# Antibody substitutions against radial spoke head 1

An arginine sits on a strand of radial spoke head 1 from Thoracicalcarea, in a binding site otherwise rich in aromatic rings and acidic loops. The starting antibody Fv meets it with a backbone hydrogen bond from CDR-H1.

Target sequence: MIEQRPGEKTGEAEFHFPNGDSYSGGYKIWPEEKIKSYGIMRHGEGTYTTQDGGRYSGDWMEDCLEGQVTIQYPDGSSFEGTLQDGHYSGPGRYRFPDGSYFEGSFVGSQVTGQGIWVDAEGQQWRGEFAPDKALSLRFKHNL

Starting antibody: VH: EVQLVESGGGLVKPGGSLKLSCAASGFLFSIYNMSWVRQTPEKRLELVAHISSGDSDTYYPDTVKGRFTISRDNAKNTLYLQMSSLKSEDTAMYYCTRVKTASRAFAYWGQGTTLTVSS VL: DIVMTQSHKFMSTSVGDRVSITCKASQDIFNYLAWYQQRPGQSPKLLIYSASTRNTGVPDRFTGSGSGTDFTFTISSVQAEDLAVYYCQQAYSLPATFGGGTKLEIK

Co-folded model of the target and the binder:
């Protein structure tokens, strides 16, 4: 006789972790898991907050942050846009700590196509962007 | 481009200690579960240690329990494996891995770093 | 611990052939099984998880099937670059355990 696993359980809660991180949002429980954290997955809308000030918000799919996200990095930089397979993808905006930002398209976390770069003084640079080493080196959190 | 780069391997005498490091990049390190997996000279693959995001759980198989400690430093995007009381059977290539939680498979692997335990 | 057995340590084939590699678990692991490819001098690479789901970027000639205790990994049309050792891994119970590997040799 093959015993079917119990149905997956979902819910919403706030979790506080030993390292000072936290998660607030949806979760899914792996049936019959003997180790609590190994069997609990972030699932649904939620925010993971690190003790050093990072915030990772969006729709979680079984512990993966995918689709439309809002990320605040600890150093003050941020990203708003789409993640696909852990990389910046499609329309998005990456903001540097000094307030400068790029808004345009991402492919594999690289800037490509039409976009706008705005420097810290507010001066705009519009045009066609292609992946190159200089632009890649300006993204501290180049996923 | 997820990258995992192990370092710290070397030659150690039985009873000795060594600490491995794994530098991670290209993904949001703090929110992922991580593991160390080793490959013996006989090409067998074995889980060595596991740590969840938030450091909420660690796991060690009995073969290394009490001798190995997994840890992580999320500010430095670095995974560690502290090894002590080393034995000749600990000789292996040690891989840093990122765990795919829903399937509990090892989705990304580094290039590995070699530990040799020999007189 | 759950023992994973790959009964054939070596298998020999030719480009274009269909080949199947088997893996048996010592107890029911449902569909919590993964397959890995390790080419000479390289790290293992995840090909299949949850018994039959291809990982991102894996060609469709690689398939997995089975549930419970008996699992099969199939390459529908072998290519020269498929020279590698293939490992199964159960993901049902800690500690995760691997089969002994099956080396695929291309004639």
């Amino acid at each position: 006789m093959i015993e079917q696993r119990p149905g997956e359980k979902t819910g919403e809660a706030e979790f506080h972790f030993p390292n000072g991180d936290s998660y607030s949002g949806g979760y899914k429980i792996w049936p019959e898991e003997k180790i609590k954290s190994y069997g609990i997955m972030r699932h649904g809308e939620g925010t993971y907050t690190t003790q050093d000030g990072g915030r990772y918000s969006g729709d979680w799919m079984e512990d993966c942050l995918e689709g439309q996200v809002t990320i605040q990095y600890p150093d003050g930089s941020s990203f708003e846009g789409t993640l696909q397979d852990g990389h910046y993808s499609g329309p998005g905006r990456y903001r540097f700590p000094d307030g400068s930002y790029f808004e345009g398209s991402f492919v594999g976390s690289q800037v490509t196509g039409q976009g706008i770069w705005v420097d810290a003084e507010g001066q705009q640079w519009r045009g066609e962007f292609a992946p190159d080493k200089a632009l890649s080196l300006r993204f501290k959190h180049n996923l | 481009e997820v990258q995992l780069v192990e370092s710290g391997g070397g030659l150690v005498k039985p009873g000795g200690s060594l600490k491995l490091s794994c530098a991670a990049s290209g993904f949001l390190f703090s929110i992922y579960n991580m593991s160390w997996v080793r490959q013996t000279p006989e090409k067998r693959l074995e889980l060595v240690a596991h740590i969840s995001s938030g450091d909420s759980d660690t796991y060690y198989p009995d073969t290394v329990k009490g001798r190995f400690t997994i840890s992580r430093d999320n500010a430095k995007n670095t995974l560690y494996l502290q090894m002590s009381s080393l034995k000749s059977e600990d000789t292996a290539m040690y891989y840093c891995t990122r765990v795919k939680t829903a399937s509990r498979a090892f989705a990304y692997w580094g290039q590995g770093t070699t530990l040799t335990v020999s007189s | 611990d759950i023992v994973m057995t790959q009964s054939h340590k070596f298998m020999s084939t030719s480009v274009g052939d269909r080949v199947s590699i088997t893996c048996k678990a010592s107890q029911d692991i449902f569909n919590y099984l993964a397959w890995y490819q390790q080419r000479p001098g390289q790290s293992p690479k995840l090909l299949i998880y949850s018994a039959s789901t291809r990982n991102t970027g894996v060609p469709d000639r690689f398939t997995g099937s089975g549930s419970g205790t008996d699992f099969t990994f199939t390459i529908s049309s072998v290519q020269a670059e498929d020279l590698a050792v293939y490992y199964c891994q159960q993901a049902y119970s800690l500690p995760a355990t691997f089969g002994g590997g099956t080396k695929l040799e291309i004639k």

All structures and binding effects here come from computed models of the complex and its interface, and none is measured. Antibody residues carry HC (heavy chain) or LC (light chain), while unprefixed residues, such as that arginine, Arg42, belong to the target. Numbering runs sequentially along each chain. Each mutant is compared with the parent, the best design so far.

## HC p.Thr101Ile

HC Thr101 in CDR-H3 rests against Met41 and Asp63 and hydrogen-bonds to the latter. What happens when isoleucine takes its place?

Result: Predicted affinity decreases sharply, and the starting design remains the parent. No reliable binding pose emerges. Isoleucine has no hydroxyl to offer Asp63, which may matter in this particular parent.

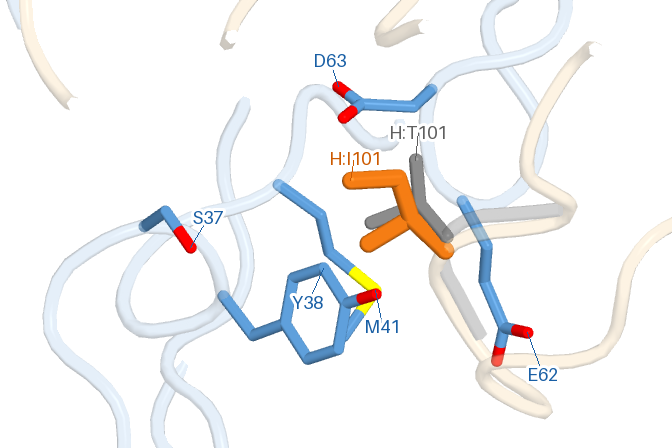
HC p.Thr101Ile near Met41, Glu62 and Asp63, with the old side chain gray, the new one orange and target residues blue. Only one of the repeated predictions is pictured each time, with dashes for its possible hydrogen bonds; the text counts only contacts that most of the models share.

## HC p.Gly26Ser and p.Asp57Lys

HC Gly26 in CDR-H1 grazes Gly86, His87, Asn142 and Leu143. HC Asp57 in CDR-H2 lies against Ile35 and hydrogen-bonds to the side chain and backbone of Ser37. How do serine and lysine fare?

Result: The pair is predicted to destabilize the complex greatly and is dropped. The antibody cannot be placed with confidence. Lysine cannot accept hydrogen bonds as aspartate does, a plausible cause, though the serine may contribute.

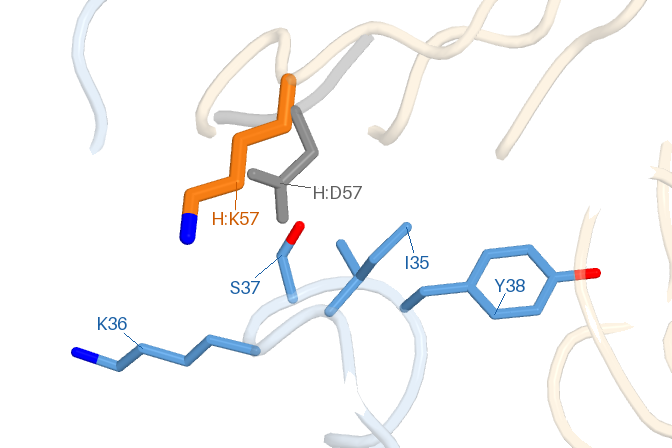
HC p.Asp57Lys laid onto the parent's pose beside Ile35, Lys36, Ser37 and Tyr38.

## HC p.Phe27Trp

HC Phe27 in CDR-H1 only brushes Leu143. Does a larger aromatic ring make a difference?

Result: The modelled interaction is about as strong as before, so the parent stays. Tryptophan makes the same marginal contact. Elsewhere, HC Asp57 loses its hydrogen bond to the Ser37 side chain and HC Arg104 its salt bridge with Glu33, at no evident net cost.

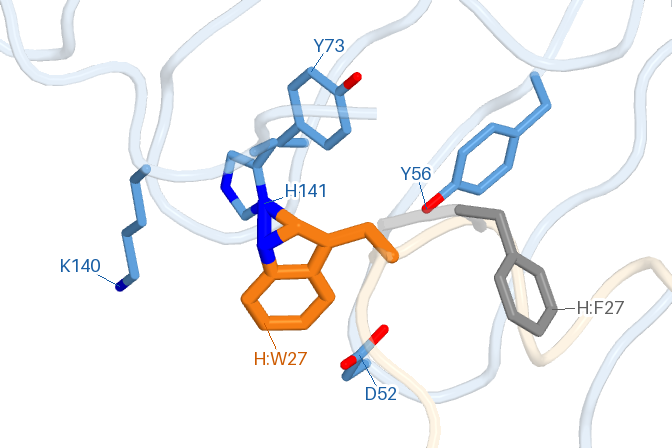
HC p.Phe27Trp, with the parent laid onto the new pose, near Asp52, Tyr56 and Tyr73.

## HC p.Asp57Ser and p.Thr101Ile, LC p.Phe30Met

HC Asp57 bonds to Ser37 and HC Thr101 to Asp63, whereas LC Phe30 in CDR-L1 has no consistent partner. What follows from replacing all three?

Result: The modelled interaction gets much weaker, with no dependable pose, and the mutant is discarded. The isoleucine already harms this parent alone, so little can be inferred about the other substitutions.

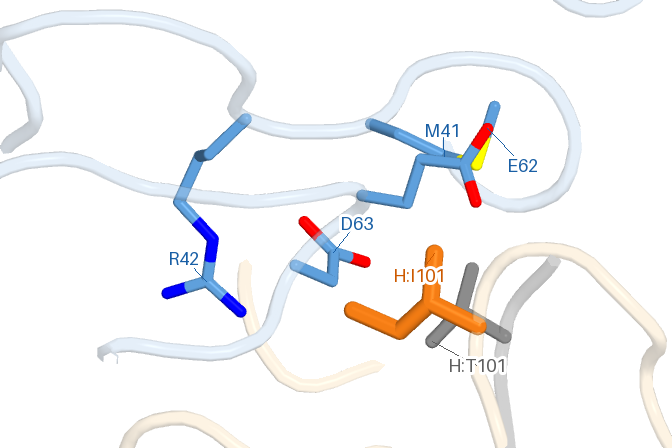
HC p.Thr101Ile overlaid on the parent's pose near Met41, Arg42, Glu62 and Asp63.

## HC p.Gly54Leu and p.Asp55Pro

In CDR-H2, the backbone of HC Gly54 hydrogen-bonds to Tyr48 and to the Asn19 backbone, while HC Asp55 leans on Asn19. What do leucine and proline do here?

Result: A large decrease in predicted affinity leaves the parent in place. No trustworthy pose is found. Glycine permits backbone angles that leucine disfavors, and proline restricts the chain further, so the loop probably loses the shape its hydrogen bonds require.

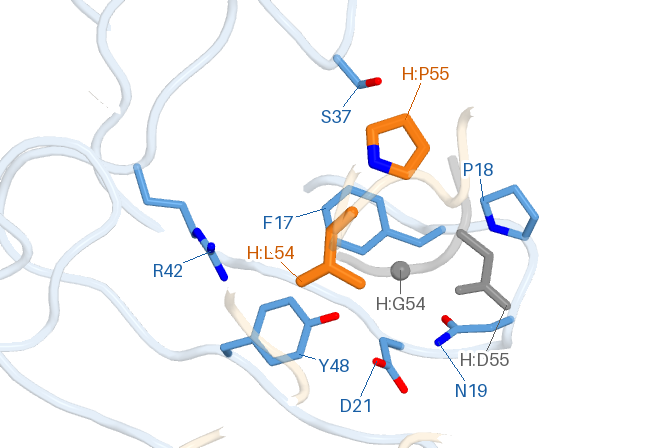
HC p.Gly54Leu and p.Asp55Pro laid onto the parent's pose near Phe17, Asn19 and Tyr48.

## HC p.Ser56Gly and p.Asp57Ser, LC p.Phe30Met

HC Ser56 sits against Phe17, HC Asp57 engages Ile35 and Ser37, and LC Phe30 lacks a steady contact. How does the complex respond to two smaller CDR-H2 residues and a methionine?

Result: This combination is predicted to destabilize it severely and is set aside. The pose is uncertain, but trimming CDR-H2 may remove support at Phe17 and Ser37. HC Asp57 again changes in company, so its own role is unresolved.

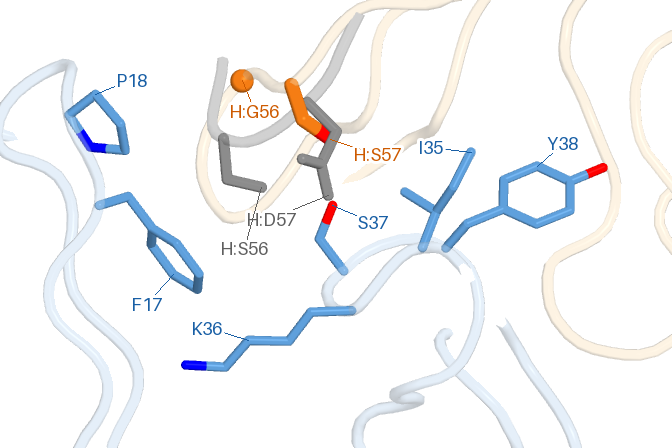
HC p.Ser56Gly and p.Asp57Ser overlaid on the parent's pose beside Phe17, Ile35 and Ser37.

## HC p.Ser30Arg

HC Ser30 in CDR-H1 scarcely reaches Tyr48 and Thr50. What does a long, positively charged side chain change?

Result: Predicted affinity increases, and this mutant becomes the parent. HC Arg30 lies along Thr50 and forms salt bridges with Asp21 and Asp52. Reaching carboxylates that serine cannot is the likely benefit. HC Tyr32 also gains contact with Cys64, while the HC Asp57 bond to the Ser37 side chain and the HC Arg104 bridge to Glu33 disappear.

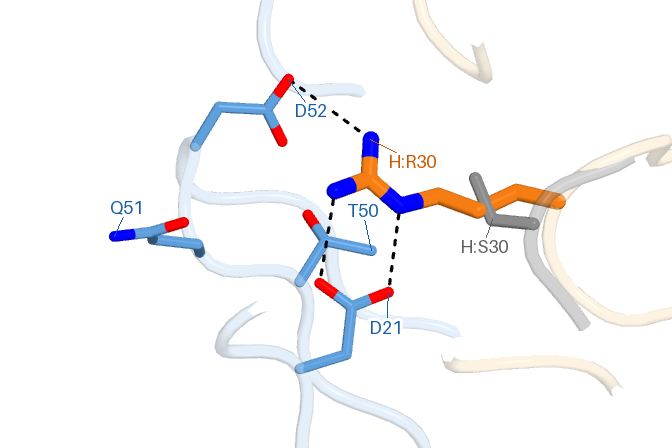
HC p.Ser30Arg with Asp21, Thr50, Gln51 and Asp52.

## HC p.Phe27Thr and p.Arg30Trp

HC Phe27 skims Gly86 and Leu143, and HC Arg30 pairs with Asp21 and Asp52. What if they become threonine and tryptophan?

Result: The modelled interaction gets far weaker, and the parent is kept. There is no credible pose to inspect. Neutral tryptophan cannot form the salt bridges, and threonine may support the loop less well than a ring, but the effects cannot be separated.

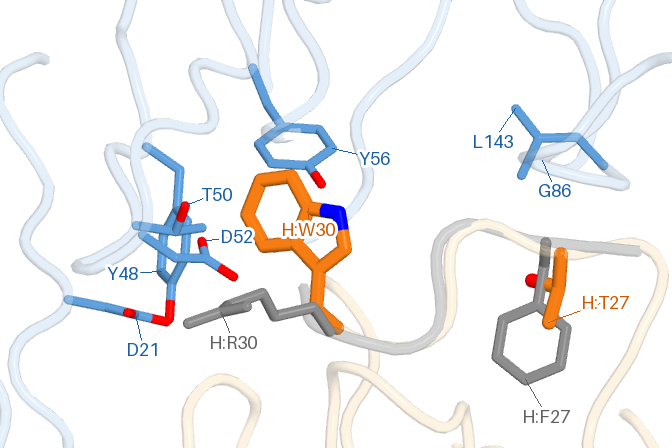
HC p.Phe27Thr and p.Arg30Trp laid onto the parent's pose near Asp21, Asp52, Gly86 and Leu143.

## HC p.Phe27Trp and p.Thr101Ile

In this parent, HC Phe27 remains at the fringe of Gly86 and Leu143, and HC Thr101 touches Met41 and Asp63 without a hydrogen bond. How do two previously tried substitutions behave together?

Result: They are predicted to stabilize the complex, and both are carried forward. HC Trp27 meets His87, and HC Ile101 packs against Glu62 and Asp63. HC Leu28 trades Leu143 for Leu83 and gains a backbone hydrogen bond with Gly86, while HC Tyr32 bonds to the Leu65 backbone.

In the starting design, the tryptophan is neutral and the isoleucine very harmful. Perhaps threonine is easier to replace once it no longer bonds to Asp63, although neither substitution can be credited alone.

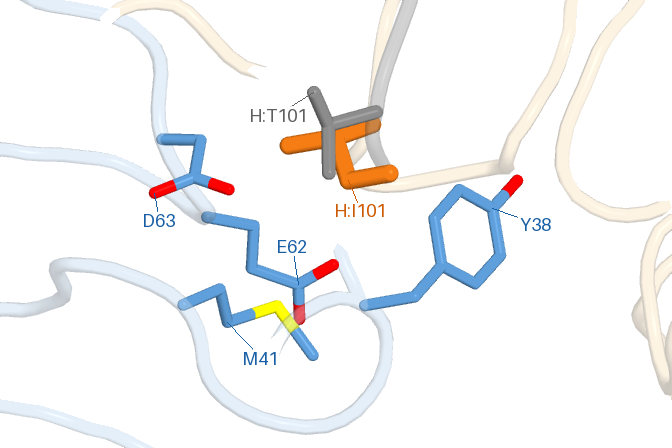
HC p.Thr101Ile among Tyr38, Met41, Glu62 and Asp63.

## LC p.Ala91Gly

LC Ala91 in CDR-L3 makes only glancing contact with Trp30. Does its methyl group matter?

Result: Predicted affinity is essentially unchanged, and alanine stays. Glycine grazes Trp30 too. Hydrogen bonds appear from HC Gly54 to Tyr48, LC Asn31 to Arg5 and LC Tyr32 to Glu8, yet bring no clear advantage.

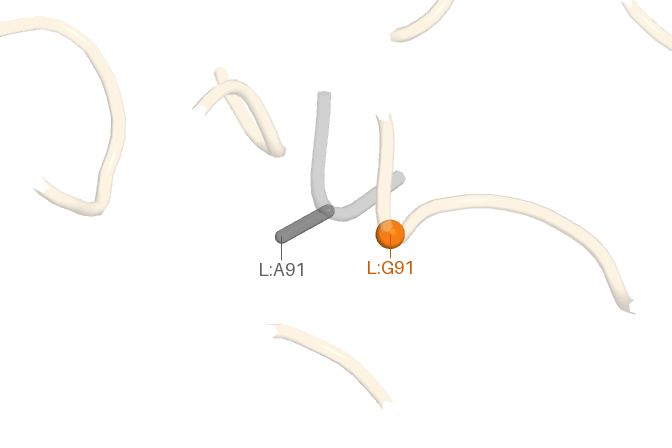
LC p.Ala91Gly, with no target residue near enough to be drawn.

## HC p.Ser53Asp

HC Ser53 in CDR-H2 hydrogen-bonds to Arg42. What comes of placing a negative charge beside that arginine?

Result: Predicted affinity decreases steeply, so serine is retained. HC Asp53 does form a salt bridge with Arg42, and HC Gly54 gains a bond to Asn19. However, HC Asp55 shifts from Asn19 to Phe17, and HC Arg30 loses its bridge to Asp52. The cost of stripping water from a carboxylate and disturbing nearby contacts may outweigh the new ion pair.

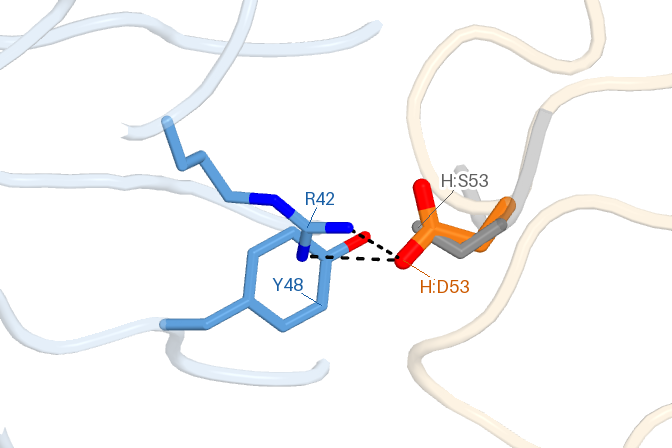
HC p.Ser53Asp beside Arg42 and Tyr48.

## HC p.Arg30Lys, p.Arg104Gly and p.Tyr108Leu

HC Arg30 bridges Asp21 and Asp52. In CDR-H3, HC Arg104 lies against Trp30 and Tyr38 and, in this parent, pairs with Glu33, while HC Tyr108 touches Asp85. What is the effect of changing all three?

Result: The modelled interaction gets stronger, making this mutant the parent. HC Lys30 keeps Thr50 and the Asp52 bridge, HC Gly104 hardly reaches Tyr38, and HC Leu108 has no stable contact. HC Ser53 and HC Gly54 gain hydrogen bonds to Tyr48, HC Leu28 recovers Leu143, and LC Tyr32 leaves Trp30.

The substituted positions all lose contacts, so the benefit is probably indirect. A less bulky, more flexible CDR-H3 might let the other loops settle better.

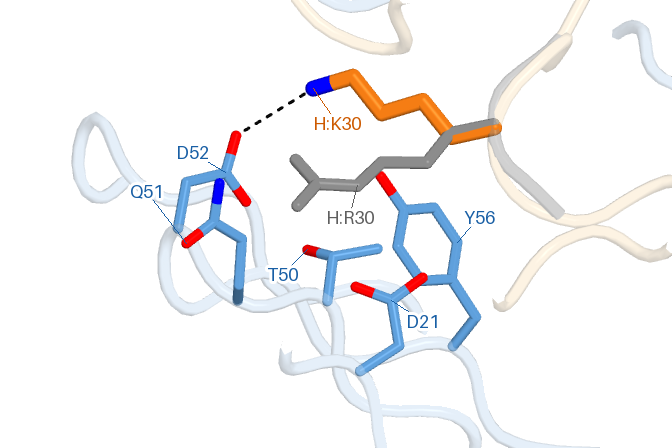
HC p.Arg30Lys with Asp21, Thr50 and Asp52.

## LC p.Ala91Ser

LC Ala91 now hydrogen-bonds to Arg5 through its backbone. What does adding a hydroxyl do?

Result: The predicted stability of the complex hardly moves, and the parent stands. Serine makes no lasting target contact, which suggests that the bond to Arg5 contributes little.

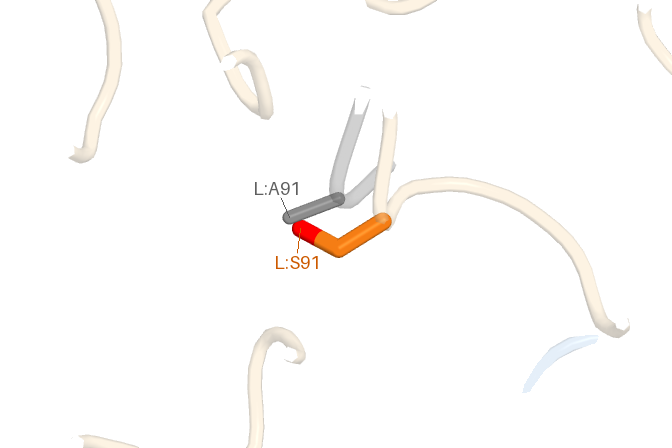
LC p.Ala91Ser, with no target residue within drawing distance.

## HC p.Tyr32Phe and p.Ser103Trp, LC p.Thr53Val

HC Tyr32 touches Gly86 and bonds to the Leu65 backbone, HC Ser103 brushes Arg5, Tyr38 and Glu62, and LC Thr53 in CDR-L2 bonds to the Met1 backbone. How do more hydrophobic residues compare?

Result: Predicted affinity holds roughly level, and none is adopted. HC Phe32 keeps Gly86 but loses its hydrogen bond, LC Val53 disengages, and HC Trp103 nestles against Trp30, Ile35 and Met41. Among other shifts, HC Ser53 loses its bond to Arg42. Added packing seems to offset the lost polar contacts.

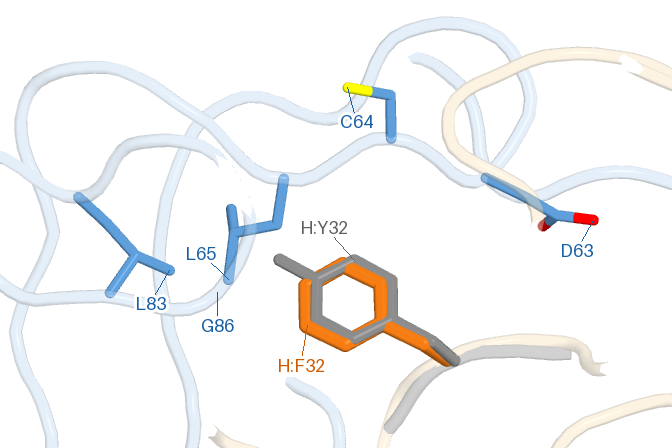
HC p.Tyr32Phe near Cys64, Leu65 and Gly86.

## LC p.Ser50Asp, p.Tyr92His and p.Leu94Tyr

LC Ser50 in CDR-L2 lightly touches Met1 and Ile2. In CDR-L3, LC Tyr92 skirts Arg5, Trp30 and Ile35, and LC Leu94 fits against Lys36, Ser37 and Tyr38. Where does this light-chain mutant lead?

Result: It is predicted to destabilize the complex greatly and is not kept. No convincing pose forms. Tyrosine may crowd the loop that leucine fits, though either other substitution could be responsible.

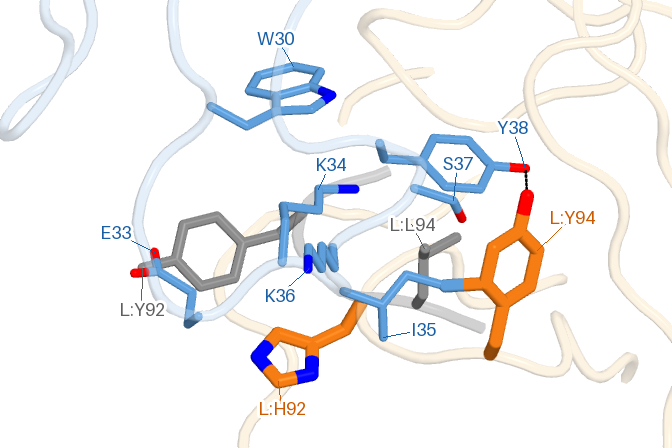
LC p.Tyr92His and p.Leu94Tyr near Trp30, Ile35, Lys36, Ser37 and Tyr38.

## HC p.Tyr32Lys and p.Ile101Arg

HC Tyr32 contacts Leu65 and Gly86, and HC Ile101 now rests on Ile2. How are two positive charges received near the acidic Glu62 and Asp63?

Result: The modelled interaction gets much weaker, no pose is well defined, and the parent remains. Nearby acids do not guarantee salt bridges, and these positions may need the packing that uncharged side chains provide.

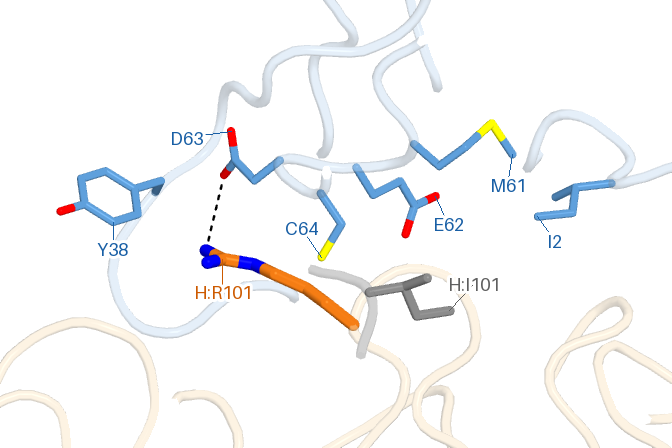
HC p.Ile101Arg near Ile2, Met61, Glu62 and Asp63.

## HC p.Leu28Glu and p.Ser103Asp

HC Leu28 lies among Tyr56, Leu83 and Leu143 and shares a backbone hydrogen bond with Gly86. HC Ser103 only fringes Arg5, Tyr38 and Glu62. What happens when both turn acidic?

Result: Predicted affinity stays about the same, and the parent is retained. HC Glu28 preserves the backbone bond, touches Ile71 and hydrogen-bonds to Tyr56 and Tyr73, while HC Asp103 meets Tyr38. Contacts elsewhere with Pro6, Phe17 and Leu143 fade as others form with Trp30. The tyrosine hydroxyls probably let this otherwise greasy patch accommodate a carboxylate.

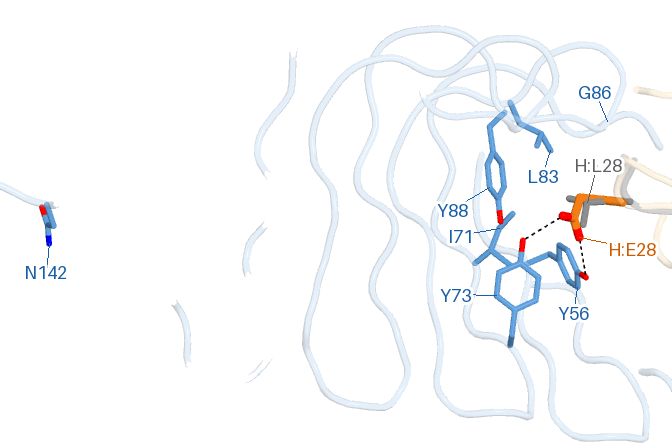
HC p.Leu28Glu among Tyr56, Ile71, Tyr73 and Gly86.

## The resulting design

The best design carries HC p.Phe27Trp, p.Ser30Lys, p.Thr101Ile, p.Arg104Gly and p.Tyr108Leu, with the light chain unchanged. Its predicted affinity is far higher than at the start, and its interface is modelled with confidence.

Final antibody: VH: EVQLVESGGGLVKPGGSLKLSCAASGWLFKIYNMSWVRQTPEKRLELVAHISSGDSDTYYPDTVKGRFTISRDNAKNTLYLQMSSLKSEDTAMYYCTRVKIASGAFALWGQGTTLTVSS VL: DIVMTQSHKFMSTSVGDRVSITCKASQDIFNYLAWYQQRPGQSPKLLIYSASTRNTGVPDRFTGSGSGTDFTFTISSVQAEDLAVYYCQQAYSLPATFGGGTKLEIK

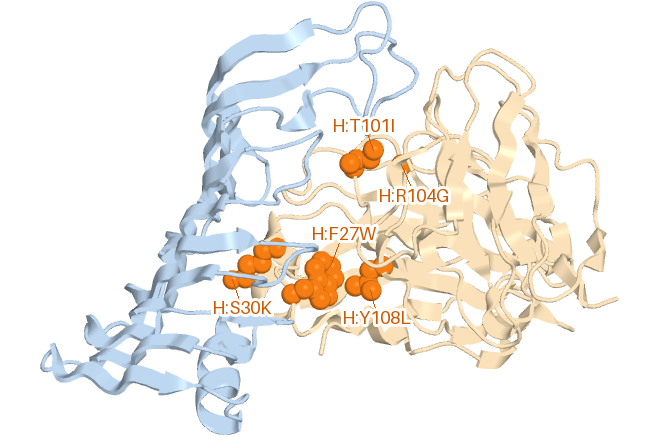
The whole final complex, with the target pale blue, the antibody pale orange and side chains that differ from the start as orange spheres.

## What does this target want from a binder?

The predictions favor an interface centered on the heavy chain. In CDR-H1, they favor a long positive side chain at HC 30 that reaches Asp52, and hydrophobic HC Ile31 against Tyr48, Tyr56, Trp60 and Leu65. HC 28 bonds to Gly86 through its backbone as either leucine or glutamate, and the better designs keep aromatic rings at HC 27 and HC 32.

In CDR-H2, small, neutral HC Ser53 and HC Gly54 suit the hydrogen-bond network around Asn19, Arg42 and Tyr48. In CDR-H3, HC Arg98 pairs with Asp85 and HC Lys100 with Glu66 and Asp85, although neither is tested by substitution. HC 101 suits threonine or isoleucine, depending on the surrounding sequence. The light chain covers the target's N-terminus and, through LC Leu94, the loop from Lys36 to Tyr38.

The predictions disfavor aspartate at HC 53, despite its salt bridge. They also disfavor combinations that stiffen or trim CDR-H2, replace HC Asp57, put tryptophan at HC 30, enlarge LC 94 or make HC 32 and HC 101 positive, though no single substitution in those combinations is isolated as the cause.